The starting design was a 69-residue helical minibinder set against a bacterial four helix bundle protein.

Target sequence: MNNLVLNSKYPLEERTAKFGEDIIRFCSGLSLNTITQPVVNQLIRSGTGIGANYMEANGGSSRKDFQNKIYICKKETQETKHWLRMMKVCFPERLDTIEKLWAEAQELTLIFSKIVSTLKNGKELVKTSN

Starting design: MSEEEVEEARRLARELLRSPGVSQKEKNRIYVLVAYFDWAMENRGRPGVDPSYVFRELRAFLERLAREQ

In silico complex, binder last:
Amino acid sequence: MNNLVLNSKYPLEERTAKFGEDIIRFCSGLSLNTITQPVVNQLIRSGTGIGANYMEANGGSSRKDFQNKIYICKKETQETKHWLRMMKVCFPERLDTIEKLWAEAQELTLIFSKIVSTLKNGKELVKTSN
Amino acid sequence: MSEEEVEEARRLARELLRSPGVSQKEKNRIYVLVAYFDWAMENRGRPGVDPSYVFRELRAFLERLAREQ
Repeated sequence: MNNLVLNSKYPLEERTAKFGEDIIRFCSGLSLNTITQPVVNQLIRSGTGIGANYMEANGGSSRKDFQNKIYICKKETQETKHWLRMMKVCFPERLDTIEKLWAEAQELTLIFSKIVSTLKNGKELVKTSN
Repeated sequence: MSEEEVEEARRLARELLRSPGVSQKEKNRIYVLVAYFDWAMENRGRPGVDPSYVFRELRAFLERLAREQ
């Protein structure tokens, strides 16, 4: 997928949705067996879960519920990186695509980490331009 | 975008976060847009990272909220 390049041209909602779509599209092309099926299932759940939890967070109104849902989003990005590492063993012939998906999962980890930090103590809002 | 424009947007964001006329859902959105912009700025120069796009989204949202006050 040539559109797996890091790109901040999308609002975060769309970016997380596109990541989930890329995971589904990638997994749909795989030949599975008894060993690889559970790993692929976990990758699909965690990878699509990022956007699903983010959409739930945006639908909620309380600050605490929002913070909890953003924490879940961050945790799903970290879990997705783990399953992508497992995928390198399962499908070594797909390494190039797996690495591109891993890079996007890492960027989403960093973005959700920044949101968590901003929500917890407001330190990004007290930070001024230098 | 200029440093002055960024500083003005950050000031507006802080004002709106303190405003009783801005709902918690809207405040949550401000936090996300500010964080996303900060990420883009910290990573500018990398392929595919466009802080100007993220900034325009942030500023448009802040200006809309300000008009509604």

All structures were generated by modelling, and effects on binding were predicted from them rather than measured.

The binder's second helix formed most of the interface, laying Tyr31, Val32, Ala35, Tyr36 and Trp39 across a largely nonpolar target surface that included Phe66, Ile111 and Ile115. Binder Glu42 and Arg46 made salt bridges to target Lys114 and Glu107, respectively. The first helix met target Leu125, while the loop after the second helix and the start of the third lay along target Ser8 to Tyr10. Each round made one mutation in the working design, and only predicted improvements were carried forward.

## Round 1: Leu17→Lys

The Leu17→Lys variant was predicted to bind less avidly than the starting design. Leu17, in the first helix, had rested against target Leu125, whereas lysine only grazed target Glu124. Binder Tyr31 also lost contact with Leu125, suggesting that the charged side chain disrupted a small hydrophobic cluster.

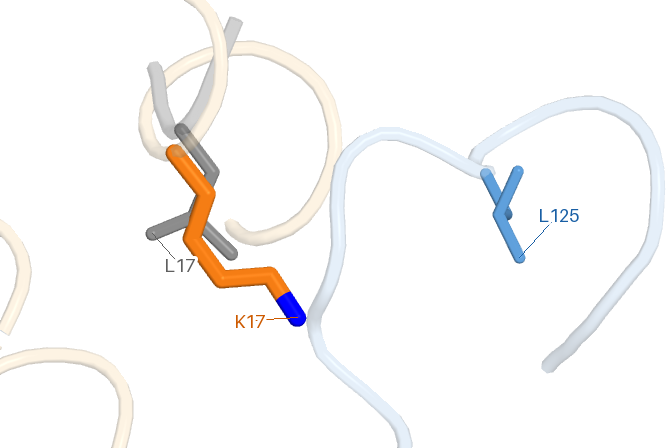
Leu17→Lys beside target Leu125, with the old side chain in gray, the new one in orange and the target in blue. Each close-up shows one of several predicted models, with close polar atoms joined by dashes; the text counts only contacts that most of the models share.

## Round 2: Val32→Tyr

Given Val32→Tyr, the binder was expected to bind far worse. Val32, in the second helix, had nestled against target Phe66 and Ile115. The variant could not be placed reliably on the target, so its contacts were unknown, but the ring was plausibly too large for this site.

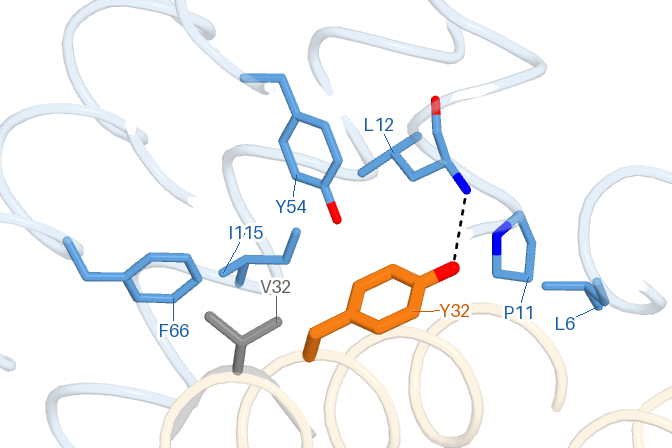
Val32→Tyr with target Leu12, Tyr54, Phe66 and Ile115.

## Round 3: Tyr36→Arg

The computed affinity of the Tyr36→Arg variant came out about even with the working design, and tyrosine stayed. This second-helix tyrosine had hydrogen-bonded to the target's Tyr10 backbone and Arg15, and leaned on its Leu12 and Ile111. Arginine kept only the backbone bond and added contact with target Pro11. Reaching that backbone with a donor may have mattered more than having a ring.

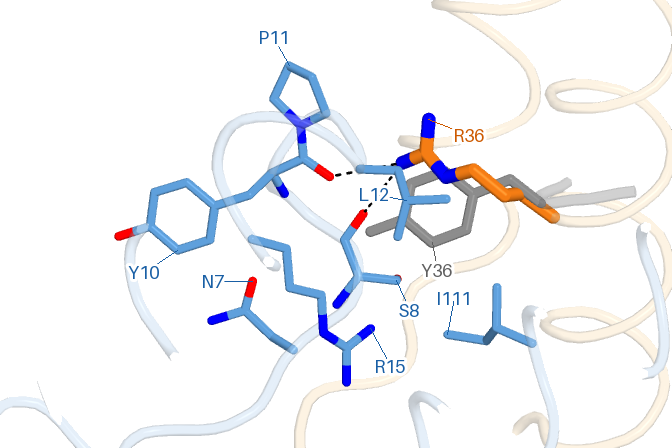
Tyr36→Arg with target Tyr10, Pro11, Leu12, Arg15 and Ile111.

## Round 4: Trp39→Ser

Trp39→Ser made predicted binding weaker. From the second helix, tryptophan had covered target Ser8, Glu107, Leu110 and Ile111 and hydrogen-bonded to Glu107. Serine merely brushed Ile111, and was apparently too short to supply either the packing or the bond.

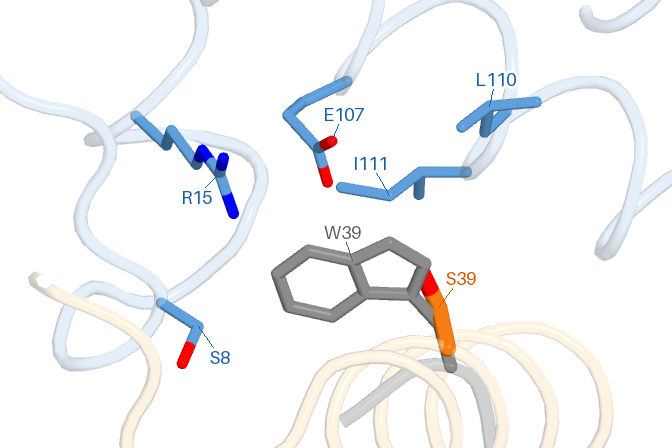
Trp39→Ser with target Ser8, Glu107, Leu110 and Ile111.

## Round 5: Tyr36→Val

If tested, Tyr36→Val was expected to fall behind the working design. Valine lost the hydrogen bonds to target Tyr10 and Arg15 and kept only a glancing contact with Ile111. Binder Tyr53 also stopped packing against Tyr10. Unlike tyrosine and arginine, valine has neither reach nor a side-chain donor, which probably explained the difference.

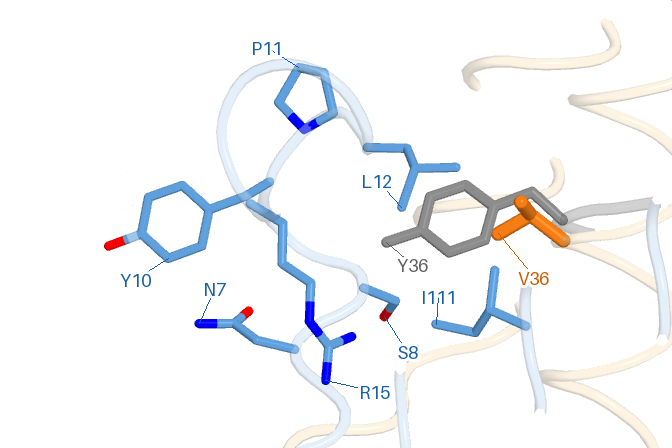
Tyr36→Val with target Tyr10, Leu12, Arg15 and Ile111.

## Round 6: Leu17→Trp

The Leu17→Trp variant was predicted to bind less avidly than the working design. Tryptophan retained the contact with target Leu125 and added Gly122, while binder Arg29 gained a salt bridge to target Glu13. These contacts did not explain the decline.

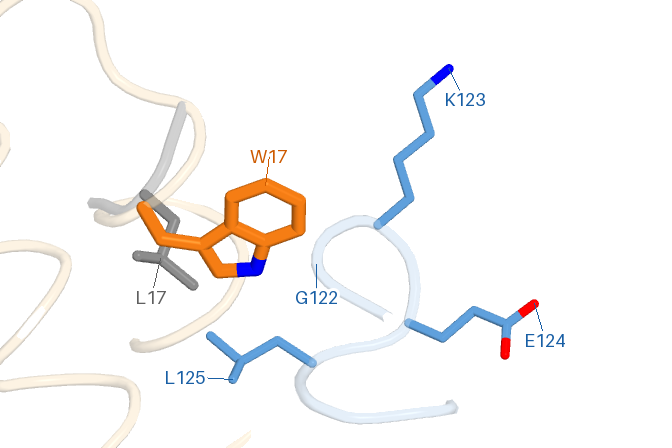
Leu17→Trp with target Gly122 to Leu125.

## Round 7: Pro47→Ile

With Pro47→Ile, the binder was expected to bind much as before, and the mutation was not kept. This loop proline had only skimmed target Leu6, and isoleucine did the same to target Val5. The side chain seemed too peripheral to contribute much.

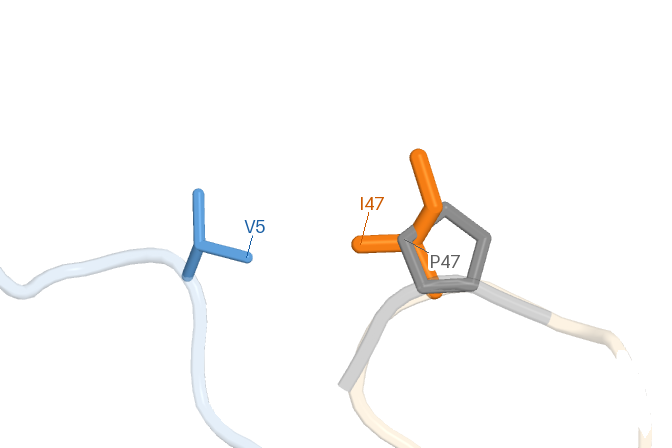
Pro47→Ile with target Val5.

## Round 8: Trp39→Tyr

The predicted affinity of the Trp39→Tyr variant came out ahead, and it became the working design. Tyrosine preserved the hydrogen bond to target Glu107 and the packing against Leu110 and Ile111, while giving up packing against Ser8 and Glu107. No new contact accounted for the gain, though the smaller ring and its hydroxyl may have fitted the site better.

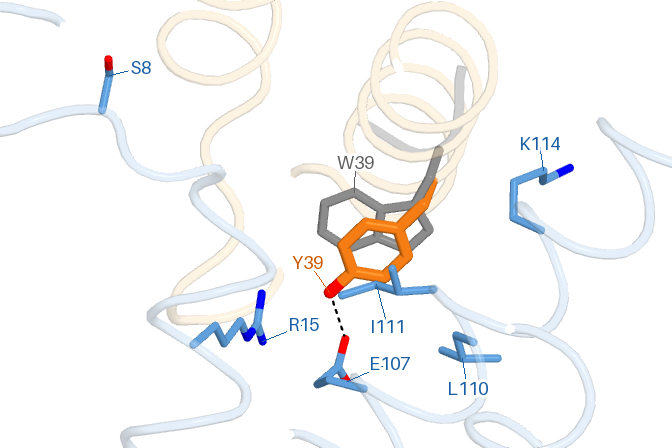
Trp39→Tyr with target Ser8, Glu107, Leu110 and Ile111.

## Round 9: Tyr39→Asn

Tyr39→Asn weakened modelled binding. Asparagine still met target Ile111 but lost Leu110 and the hydrogen bond to Glu107. As with serine, a polar group seemed of little use without the length to reach its partner.

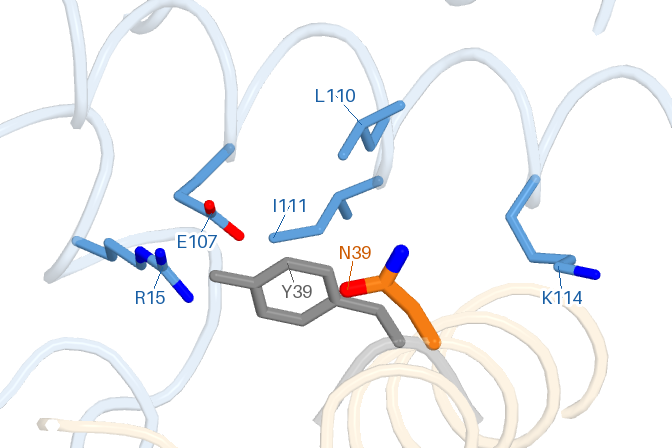
Tyr39→Asn with target Glu107, Leu110 and Ile111.

## Round 10: Arg29→Tyr

In a test, Arg29→Tyr was expected to come out roughly level with the working design, and it was not adopted. Arg29, in the second helix, had no persistent partner on the target. Tyrosine scarcely reached target Tyr54, so little appeared to be gained or lost.

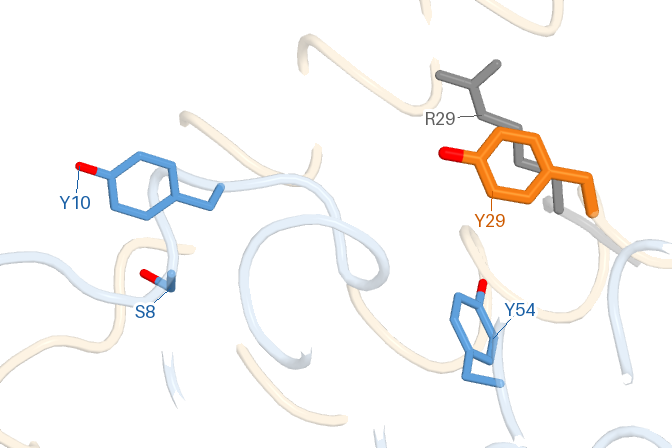
Arg29→Tyr with target Ser8, Tyr10 and Tyr54.

## Round 11: Arg46→Phe

The Arg46→Phe variant was predicted to bind far less avidly than the working design. The loop's salt bridge to target Glu107 disappeared, and phenylalanine found no lasting contact. Binder Tyr39 also lost its hydrogen bond to Glu107, suggesting that arginine both paired with the carboxylate and held it in place for the tyrosine.

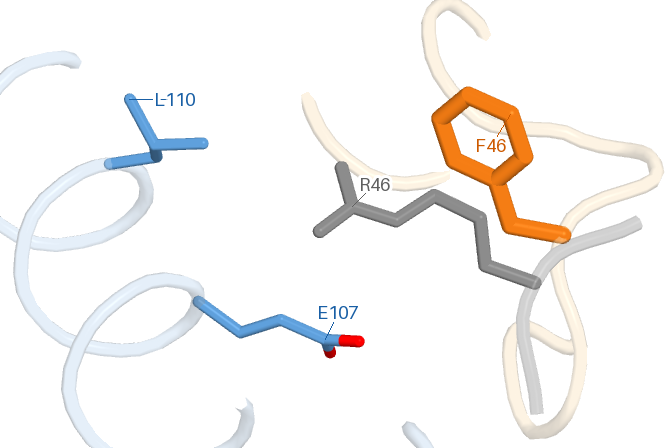
Arg46→Phe with target Glu107 and Leu110.

## Round 12: Glu42→Trp

Given Glu42→Trp, the binder was expected to bind worse. Glu42, late in the second helix, had formed a salt bridge with target Lys114, whereas tryptophan did not engage the target consistently. The missing charge pair was the likely cause, although binder Leu17 also parted from target Leu125.

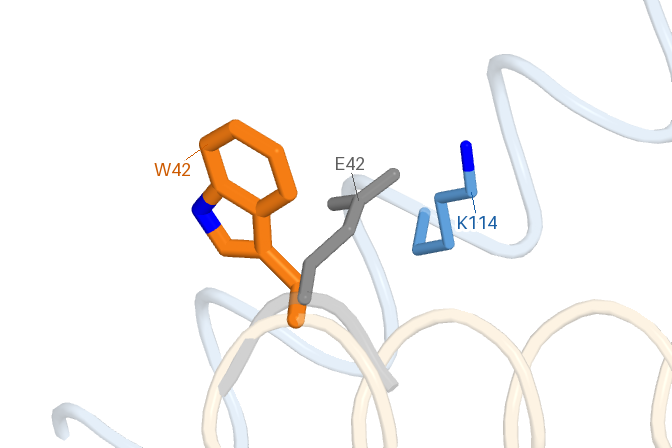
Glu42→Trp with target Lys114.

## Round 13: Ala35→Tyr

The computed affinity of the Ala35→Tyr variant came out far behind the working design. Ala35, midway along the second helix, had tucked its methyl group against target Lys114 and Ile115. Modelling gave no trustworthy arrangement for the variant, possibly because the helices approached too closely here to admit a ring.

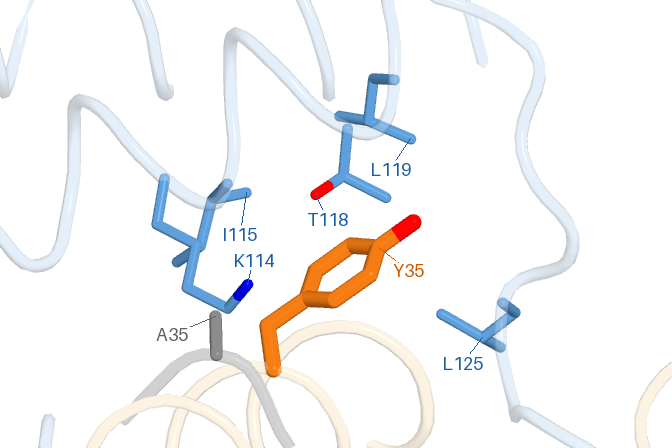
Ala35→Tyr with target Lys114, Ile115 and Thr118.

## Round 14: Tyr39→Val

Tyr39→Val made predicted binding much weaker. Valine lay against target Ile111 and Lys114 but lost Leu110 and the Glu107 hydrogen bond. Nonpolar contact alone appeared insufficient, and valine's β-branching, which is unfavorable in helices, may have added to the cost.

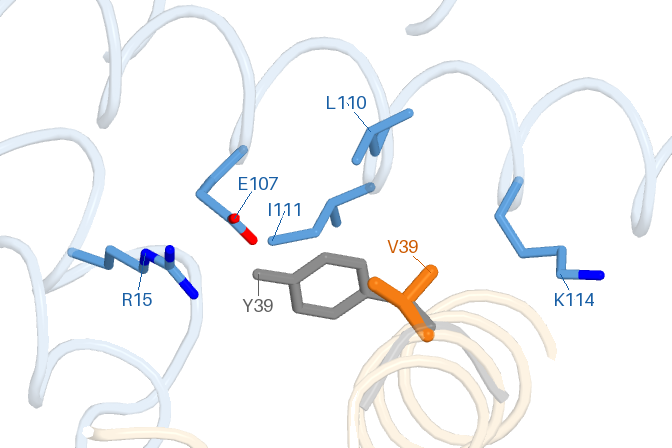
Tyr39→Val with target Glu107, Leu110, Ile111 and Lys114.

## Round 15: Val32→Leu

If tested, Val32→Leu was expected to trail the working design by a wide margin. Leucine kept target Phe66 and Ile115 and also reached Tyr54. However, binder Leu17 and Tyr31 lost target Leu125, and binder Gln24 lost target Ser61. Together with the tyrosine result, this suggested that extra bulk here pushed other parts of the interface apart.

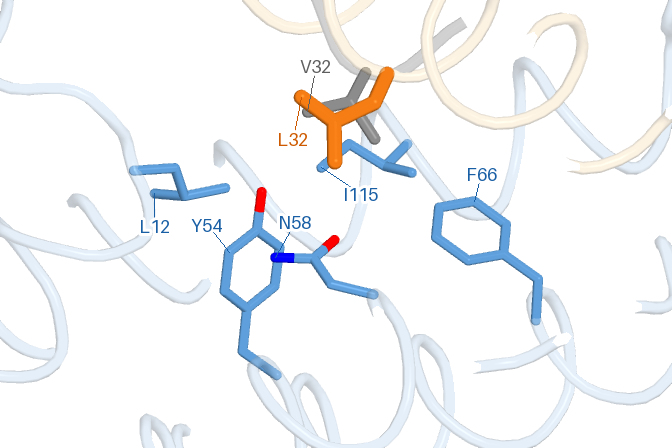
Val32→Leu with target Tyr54, Phe66 and Ile115.

## Round 16: Glu42→Asn

The Glu42→Asn variant was predicted to bind less avidly than the working design. The shorter, neutral asparagine lost the salt bridge to target Lys114 and found no stable replacement. A new hydrogen bond from binder Arg14 to the target's Val126 backbone apparently did not compensate. Both this and the tryptophan result pointed to the value of the negative charge.

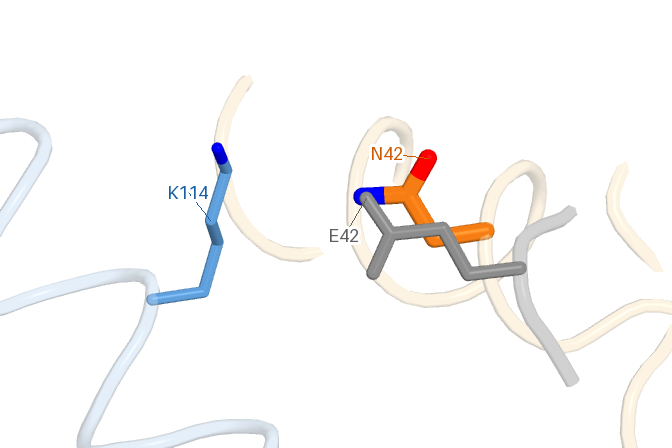
Glu42→Asn with target Lys114.

## Round 17: Ala35→Gly

With Ala35→Gly, the binder was expected to bind better, and the variant became the working design. Alanine's packing gave way to faint contact with target Lys114, Ile115 and Thr118, and binder Asp38 left Lys114. Meanwhile binder Val32, Val34 and Tyr39 gained packing against target Tyr54, Thr118 and Glu107, respectively. Removing the methyl group may have let the helix settle closer, outweighing glycine's usual cost to helix stability.

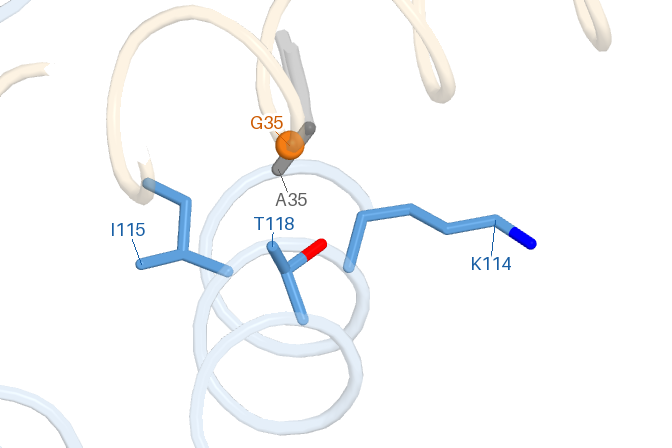
Ala35→Gly with target Lys114, Ile115 and Thr118.

## Round 18: Tyr53→Ile

The modelled affinity of the Tyr53→Ile variant came out behind the working design. Tyr53, in the third helix, had lain against target Lys9, whereas isoleucine only grazed Ser8 and Lys9. Binder Gln24, Tyr39 and Glu42 also lost some packing, though Asp38 regained target Lys114. A flat ring probably covered Lys9 better than a short, branched side chain could.

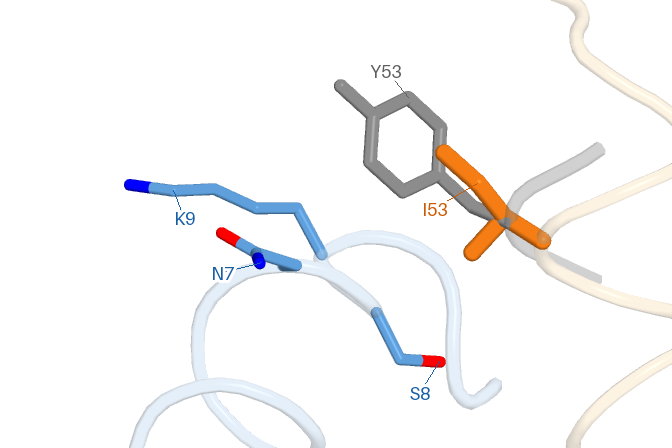
Tyr53→Ile with target Asn7, Ser8 and Lys9.

## The final design

The best design carried Trp39→Tyr and Ala35→Gly. It was predicted to bind far better than the starting design, and its interface was modelled with confidence.

Final design: MSEEEVEEARRLARELLRSPGVSQKEKNRIYVLVGYFDYAMENRGRPGVDPSYVFRELRAFLERLAREQ

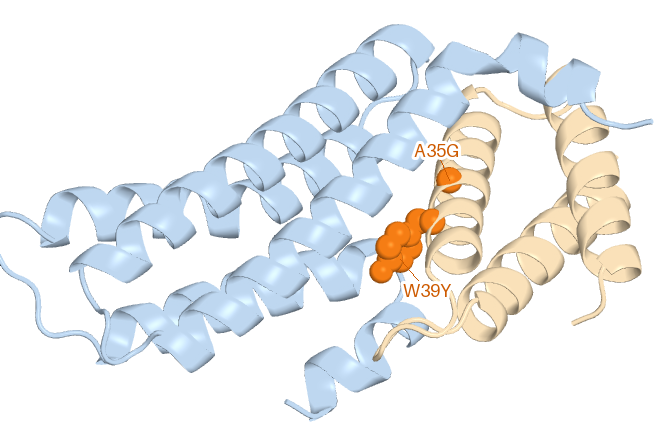
The final complex, with the target in pale blue, the binder in pale orange and the mutated positions 35 and 39 as orange spheres.

## What the target wants from a binder

The predictions favored a helix lying close against target Phe66, Ile111 and Ile115, with valine at binder position 32 and glycine at 35. Beside these, they favored long hydrogen-bond donors: tyrosine or arginine at 36 for the target's Tyr10 backbone, and an aromatic donor at 39 for target Glu107, with tyrosine ahead of tryptophan. Binder Glu42 and Arg46 matched the charges of target Lys114 and Glu107, while binder Leu17 and Tyr53 covered target Leu125 and Lys9. Binder Tyr31 also made broad contact but was never varied, and positions 29 and 47 each tolerated the one mutation tried.

The predictions argued against added bulk at 32 or 35, short side chains at 36, 39 or 53, lysine or tryptophan at 17, and the loss of either salt bridge, especially that of Arg46.